Designing a minibinder against a UspA-like protein

How can a small protein grip a surface where greasy side chains lie among charged ones? It has to cover the nonpolar patches while finding partners for the polar groups it takes away from water. That was the problem posed by this site on a UspA-like universal stress protein from Blastocatellia. All structures and binding outcomes here were computed, and none was measured.

Target sequence: MRILIAVDGSESSDAAVAELAQRPLPEGSEIEVVSAYESPYAMLAEPWLAVEVDYEMIEKAERERARRIVEEAATKLHNGPESHKHKVTTKVLKGVPKRAILDEAEAFKADLIILGSHGRGRLERFLLGSVSQAVATHAPCSVEIVRKPEYKTAQR

Starting binder sequence: MTVFIEAKLNEKGEPEVDVFVNEDGEIRKVEDVDVDVRVYKSDGVTIVFVRVENDDFEYDNLFAFKNPLQ

Folding the sequences together gives this model.
């Protein structure tokens, strides 16, 4: 099974990674961990303001953050109880997240896309974010949108 | 302990849902759980909202399935 998991360092994407790490997968499955970053507004930097914006440094910072996010997620997958049964790879994507994720799912030939979802209450009561909605409706494969479980610790 | 939901569509296009917990590598099916399933269908996509709840946890996922007939 070929699984694309998209992460952004949020609690919801961390929950999606943690759930995937615990899930039994077919032996020989491949997981690609991706994070998308957008290019800064470099082409809009000619305004009348004499503001010096180092777009290259901003982009490098965004790329480096995306790299750390995918590496941390891959580490969690490597440390999971099922880690010996599958291969984990990482890739940083540049572009609008919904487009970048969909394009990578096609290039990777994903069987499943996994996203984390933020928000509270039931998923159907909130508008899905633009990334989640676009991926759920346009993906070339099945999609799972995972939320952080709420564990109940109080006894009655 | 980590809870996860497994959902699939049967041959009739109806959702089948199982709930599992993984306790330090020991996976077991949870039978004592309330499951609420809602289905939204559009041409080519079936969206399934699954909410599960018992005394120990509350959890929900969204699953999107493509039309299997191509």
């Amino acid at each position: 099974m070929r699984i694309l998991i998209a992460v952004d360092g949020s609690e919801s994407s961390d929950a999606a990674v943690a759930e995937l790490a615990q899930r039994p997968l077919p032996e020989g499955s491949e997981i690609e961990v991706v994070s998308a970053y957008e290019s800064p507004y470099a082409m809009l930097a000619e305004p009348w303001l004499a503001v010096e914006v180092d777009y290259e440094m901003i982009e490098k910072a965004e790329r480096e953050r995306a790299r750390r996010i995918v590496e941390e997620a891959a580490t969690k997958l490597h440390n999971g109880p099922e880690s010996h049964k599958h291969k984990v790879t990482t890739k940083v994507l540049k572009g609008v997240p919904k487009r970048a994720i969909l394009d990578e799912a096609e290039a990777f030939k994903a069987d499943l896309i996994i996203l984390g979802s933020h928000g509270r209450g039931r998923l159907e009561r909130f508008l899905l974010g633009s990334v989640s909605q676009a991926v759920a409706t346009h993906a070339p494969c099945s999609v799972e949108i995972v939320r952080k479980p709420e564990y109940k610790t109080a006894q009655r | 302990m980590t809870v996860f939901i497994e959902a699939k569509l049967n041959e009739k296009g109806e959702p089948e849902v199982d709930v599992f917990v993984n306790e330090d590598g020991e996976i077991r099916k949870v039978e004592d759980v309330d499951v609420d399933v809602r289905v939204y269908k559009s041409d080519g996509v079936t969206i399934v909202f699954v909410r599960v709840e018992n005394d120990d946890f509350e959890y929900d996922n969204l699953f999107a399935f493509k039309n299997p007939l191509q």

The 70-residue binder laid its sixth strand along the target strand running from S142 to R147 and the loop beyond it. Each variant was made from, and compared with, the best design so far, called the incumbent. Replacements always refer to the binder.

D60E, in the sixth strand, increased predicted affinity. Aspartate had formed a salt bridge with target R147. Glutamate kept it, lay against target R122, L123 and R147, and hydrogen-bonded to the L123 backbone. The extra methylene probably gave the carboxylate the reach to engage this basic loop, and the variant became the incumbent.

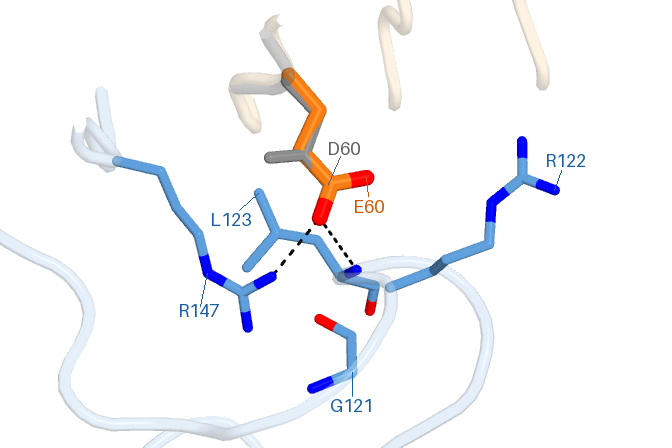
D60E, with the old side chain gray, the new one orange, and target residues including R122, L123 and R147 blue. Here and below, any dashes link polar atoms that lie close in one sampled model; the description keeps to bonds found in a majority of the models.

F4W with N61V outperformed the incumbent in silico, and both were kept. In the first strand, the larger ring added target R23 to its contacts with E19 and P24. In the sixth, valine gave up a hydrogen bond to the target R147 backbone but stayed against V146, a fitting nonpolar neighbour. Either replacement could have supplied the gain.

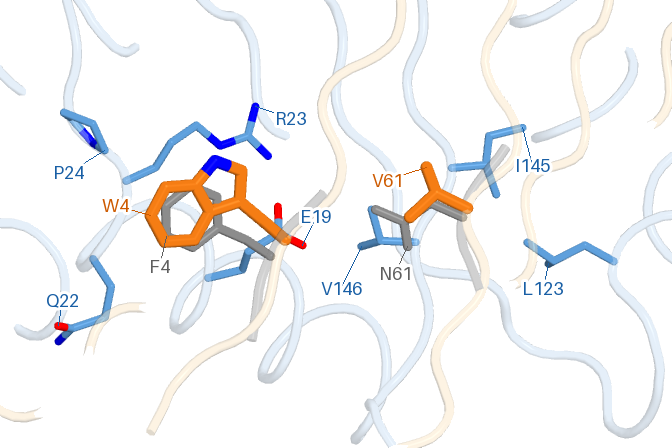
F4W and N61V, with target E19, R23, P24 and V146.

E16I with Y59P was predicted to bind far worse, and no reliable complex emerged. Binder E16 had made no consistent target contact, whereas Y59 had hydrogen-bonded to target E19 and touched P149. Proline lacks a backbone NH and fits strands poorly, making it the likelier, though unproven, cause.

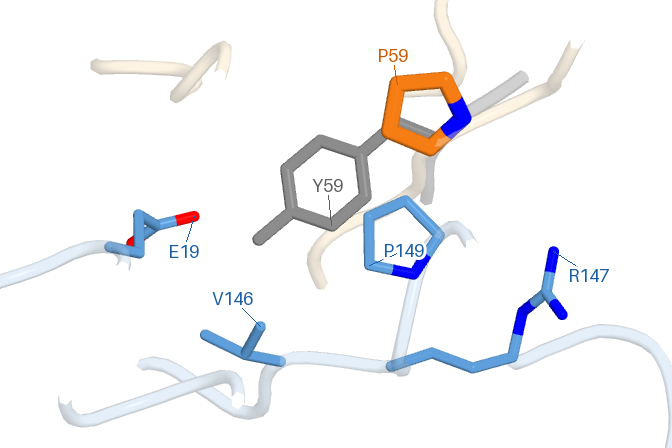
Y59P, with target E19, V146, R147 and P149.

W4F with E60S sharply decreased predicted affinity, leaving the binder's placement uncertain. Phenylalanine had already served at position 4 in the starting design, so suspicion fell mainly on serine, which is too short and uncharged to reproduce glutamate's salt bridge with target R147.

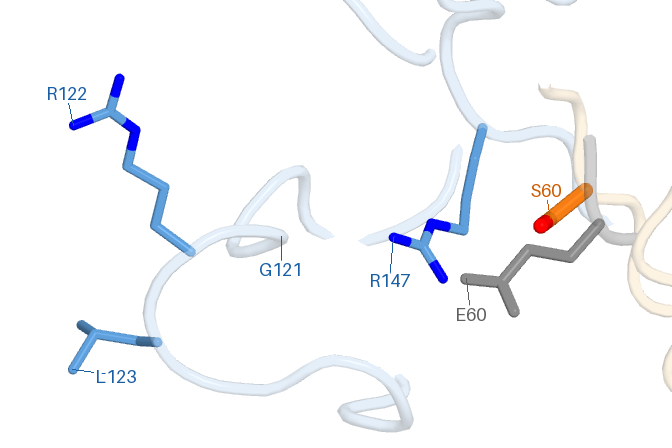
E60S, with target R122, L123 and R147.

Y59K improved the modelled interface and was carried forward. Tyrosine's hydrogen bond to target E19 became a salt bridge, and lysine also hydrogen-bonded to the target R147 backbone while still touching P149. Binder E60 gained backbone pairing with R147 too. Together these apparently outweighed the loss of binder R38's salt bridge to target E124 and binder W4's contact with P24.

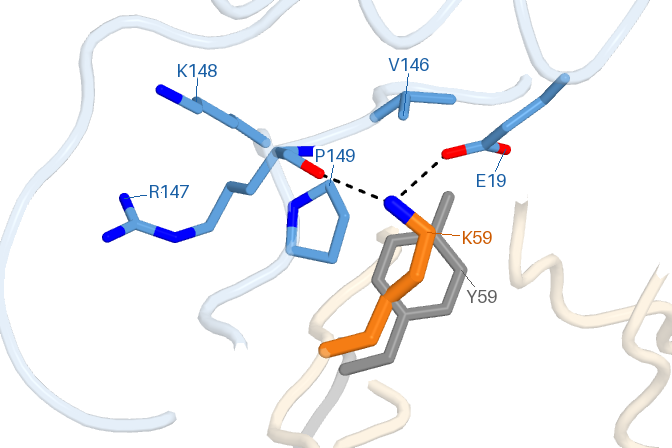
Y59K, with target E19, R147 and P149.

V50L, in the fifth strand, underperformed in silico. Neither side chain consistently touched the target, yet binder E60 lost its backbone pairing with target R147. Leucine may have disturbed the binder's own sheet, which valine generally suits better.

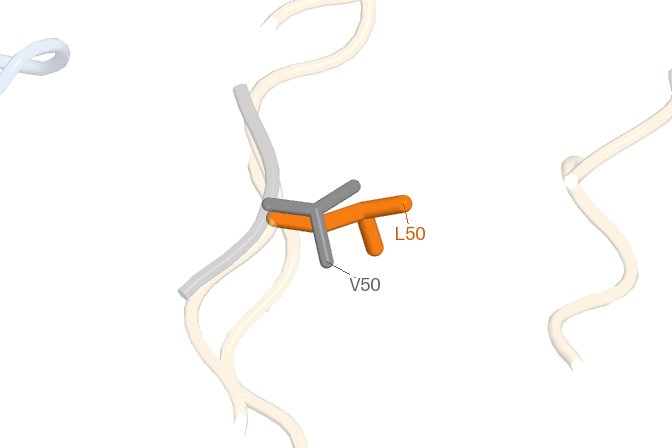
V50L, with no target residue close enough to be drawn.

With V45P and F63H, the modelled interface deteriorated greatly. Position 45 still only grazed target A136 and T137, and histidine lay against target E144 as phenylalanine had. The losses were elsewhere, including binder I47 against target F126, binder A64 against V143, and the backbone pairing of binder E60. A proline distorting the fifth strand was plausible, but histidine could not be cleared.

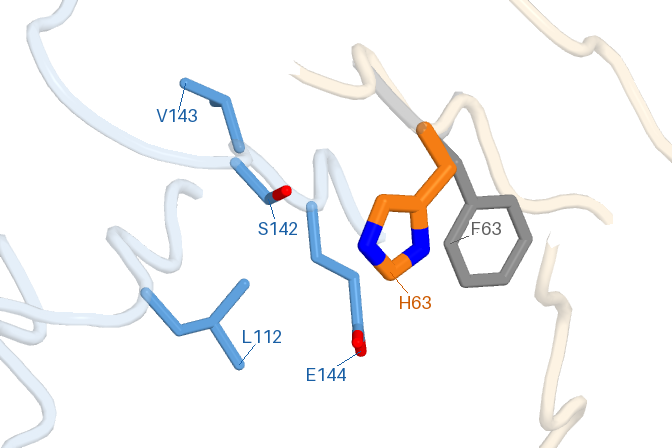
F63H, with target S142, V143 and E144.

N22A, in the second strand, was predicted to bind better and joined the incumbent. Alanine still touched target Q22 but lost asparagine's hydrogen bond to it. The contacts did not explain the gain, although exposed hydrogen bonds are often worth little because water competes for them.

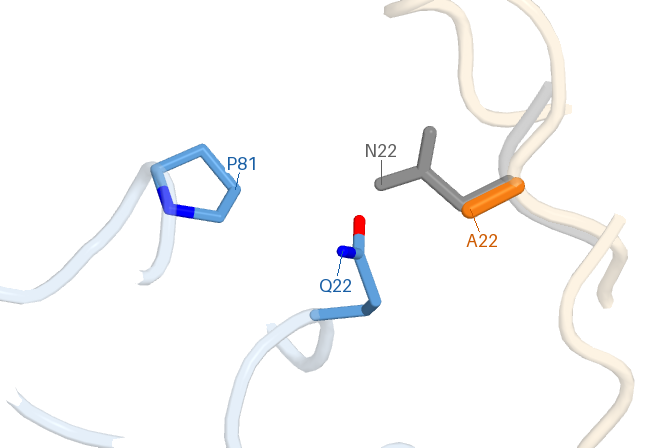
N22A, with target Q22 and P81.

N54Q decreased predicted affinity. At the end of the fifth strand, asparagine had made a hydrogen bond involving the backbone with target K152, which glutamine scarcely reached. The same amide on a longer stalk seemingly no longer suited the local geometry.

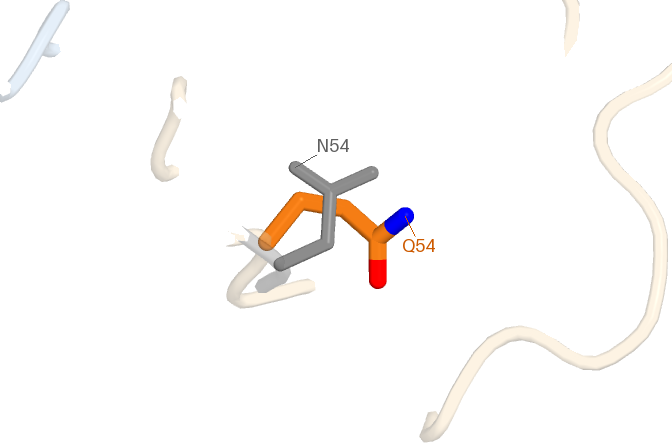
N54Q, with no target residue near enough to appear.

L62M underperformed the incumbent in silico. Methionine preserved the contacts with target L128 and I145 and the backbone pairing with I145. Binder E60 lost its close packing against target R147, however, and a new salt bridge from binder D36 to target R122 did not make up the difference. A flexible, unbranched chain may have fitted this nonpolar patch less snugly.

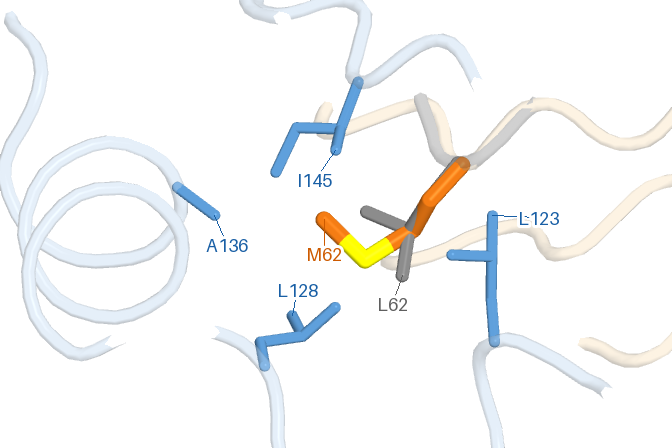
L62M, with target L123, L128 and I145.

V45T left predicted affinity about the same and was not kept. Both similarly shaped residues merely brushed target A136 and T137, so the new hydroxyl apparently had little to gain or spoil.

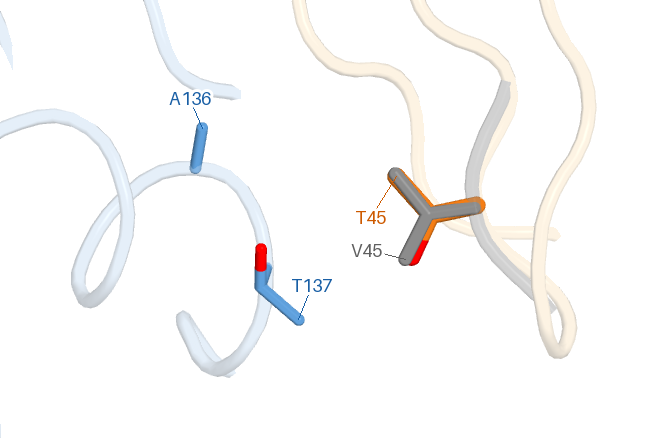
V45T, with target A136 and T137.

D56E with L62I performed much like the incumbent in silico, and neither was adopted. Loop position 56 kept its backbone hydrogen bond with target K152. Isoleucine retained leucine's contacts and added target L123, without any net benefit for the pair.

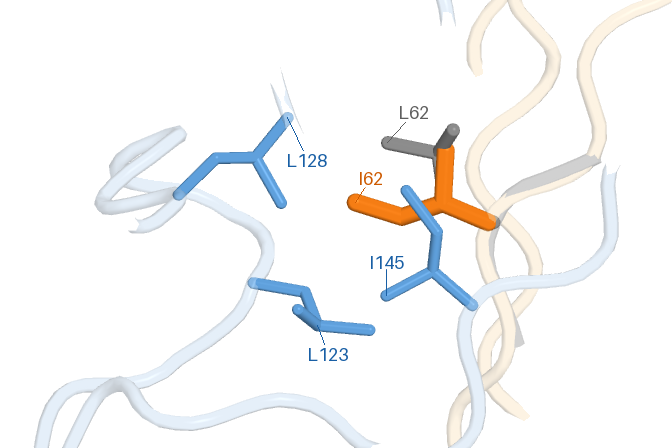
L62I, with target L123, L128 and I145.

Y40E with I47F improved the modelled interface, and both were carried forward. In the fourth strand, tyrosine had made no lasting target contact, whereas glutamate formed a salt bridge with target R125. In the fifth, isoleucine had only skimmed target A136, while phenylalanine rested on both A136 and R125. Binder F49 also reached R125. Arginine offers a charged tip and a broad surface for rings, so both replacements made chemical sense, but their shares were not separated.

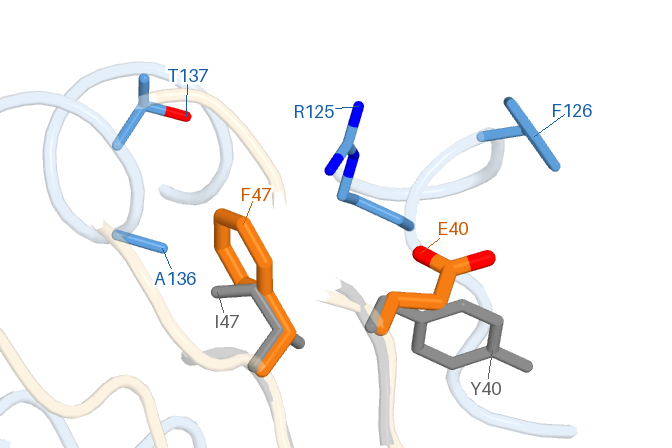
I47F and Y40E, with target R125, F126 and A136.

K59Y was predicted to bind worse. Restoring tyrosine reduced the salt bridge with target E19 to a hydrogen bond, and both position 59 and binder E60 lost their hydrogen bonds to the target R147 backbone. The ring's added contacts with target V146 and K148 did not compensate, which confirmed the predicted preference for lysine in a second background.

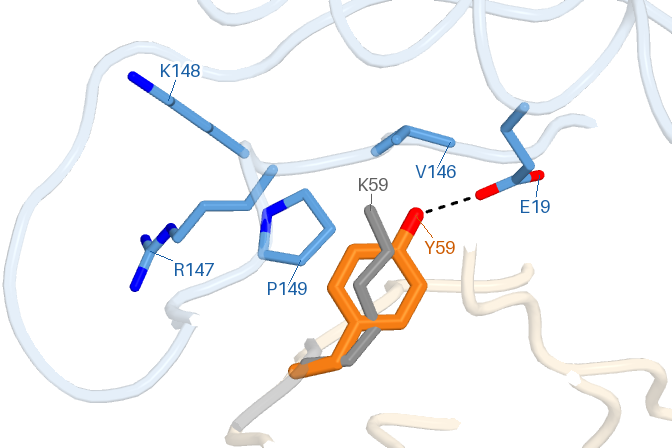
K59Y, with target E19, V146, K148 and P149.

V3F with A64L underperformed by a wide margin in silico. Valine had nestled against target P149 and Y151, but phenylalanine hardly touched E19 and Y151, and binder M1 lost Y151 as well. Leucine kept alanine's contacts with target A136 and V143 and added a hydrogen bond with S142, while binder E40 lost its salt bridge. Extra bulk at either position may have shifted the binder.

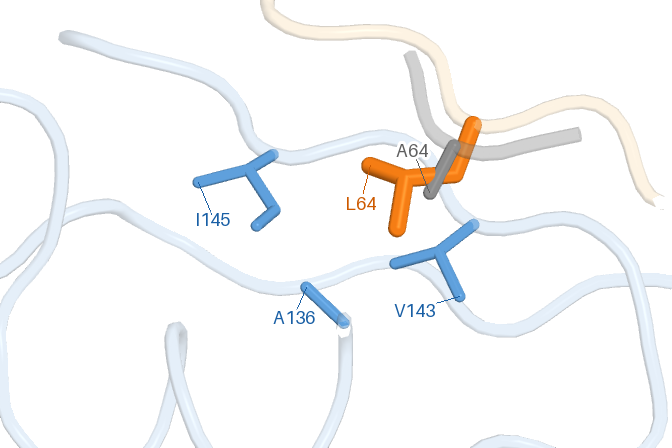
A64L, with target A136, V143 and I145.

D56K made no appreciable difference to predicted affinity and was set aside. The bond to target K152 ran from backbone to backbone, which probably explained why even a charge reversal was tolerated.

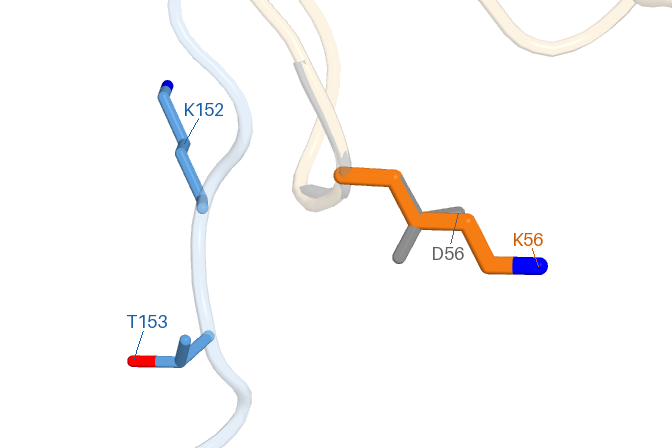
D56K, with target K152 and T153.

M1V with F65S decreased predicted affinity. Valine kept the backbone hydrogen bond to target Y151 but no longer lay against it, and binder V3 lost its hold on target P149 and its hydrogen bond to Y151. Position 65 made only glancing contact with target S142 either way. The contacts pointed to a loosened N-terminus, though serine could also have weakened the sixth strand.

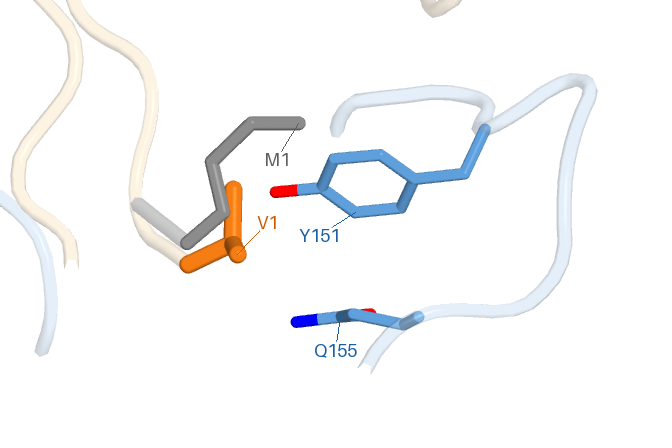
M1V, with target Y151 and Q155.

F47L with L62V left the modelled interface about as good as before and was not retained. Valine preserved the contacts with target L128 and I145. Leucine lost target R125, and binder E40's salt bridge disappeared too, while binder V45 and R51 picked up target T137 and F126. These gains may have compensated, suggesting that the arrangement around R125 was dispensable.

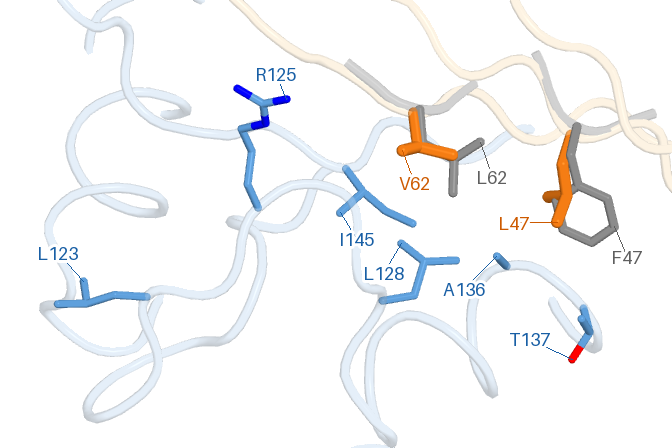
L62V and F47L, with target R125, L128, A136 and I145.

E60R with F63Y was predicted to bind much worse. Arginine kept the backbone pairing with target R147 but replaced the salt bridge with a close approach of positive charges, and lost target R122 and L123. Binder E40 and F47 also let go of target R125. Tyrosine touched target E144 just as phenylalanine had, so repulsion was the likelier explanation, though it was not tested alone.

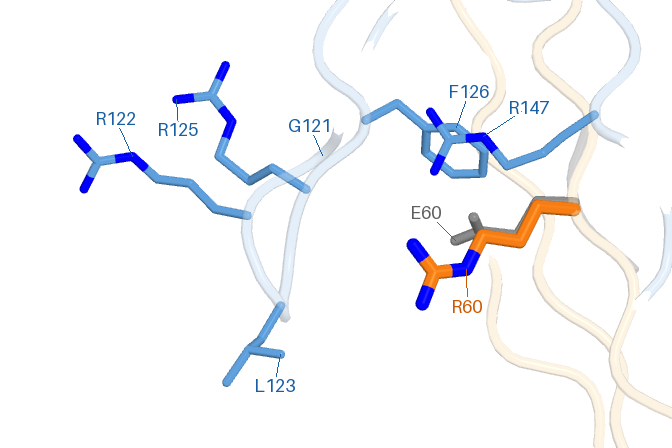
E60R, with target R122, L123, R125 and R147.

The best design overall carried F4W, N22A, Y40E, I47F, Y59K, E60 from D60E, and N61V. It was predicted to bind far better than the start, with a confidently modelled interface.

Final binder sequence: MTVWIEAKLNEKGEPEVDVFVAEDGEIRKVEDVDVDVRVEKSDGVTFVFVRVENDDFEKEVLFAFKNPLQ

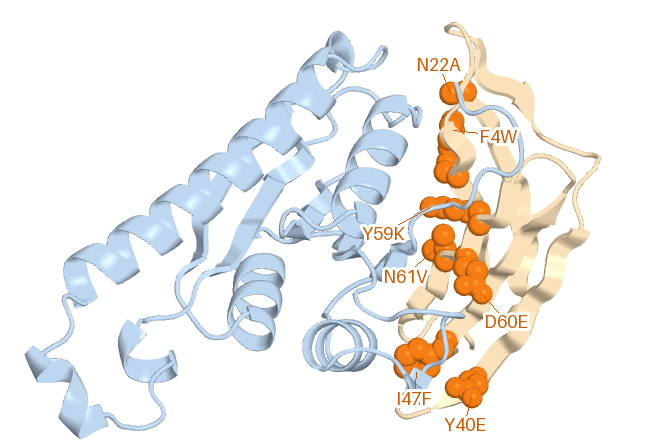
The final complex, with the target pale blue, the binder pale orange, and side chains that differ from the start as orange spheres.

The predictions favored a binder whose strand paired with the target backbone at V143, I145, R147 and E150, with charges matched along it. The clearest preferences were glutamate at binder position 60, facing target R147 and the R122 loop, and lysine at 59, facing target E19. Position 62 suited a branched aliphatic residue against target L128 and I145, while asparagine at 54 and alanine at 22 each beat the alternative tried.

Evidence from paired replacements was less certain. It favored tryptophan at binder position 4 against target E19 and R23, valine at 61 against V146, and an acid at 40 with a ring at 47 around R125. It also supported keeping binder M1 and V3 against target Y151, along with F63 and a small residue at 64. Position 56 tolerated either charge, and 45 accepted threonine. The modelled results argued against strand prolines, a short neutral or positive residue at 60, methionine at 62, and added bulk at 3 or 64, or even at 50, away from the interface.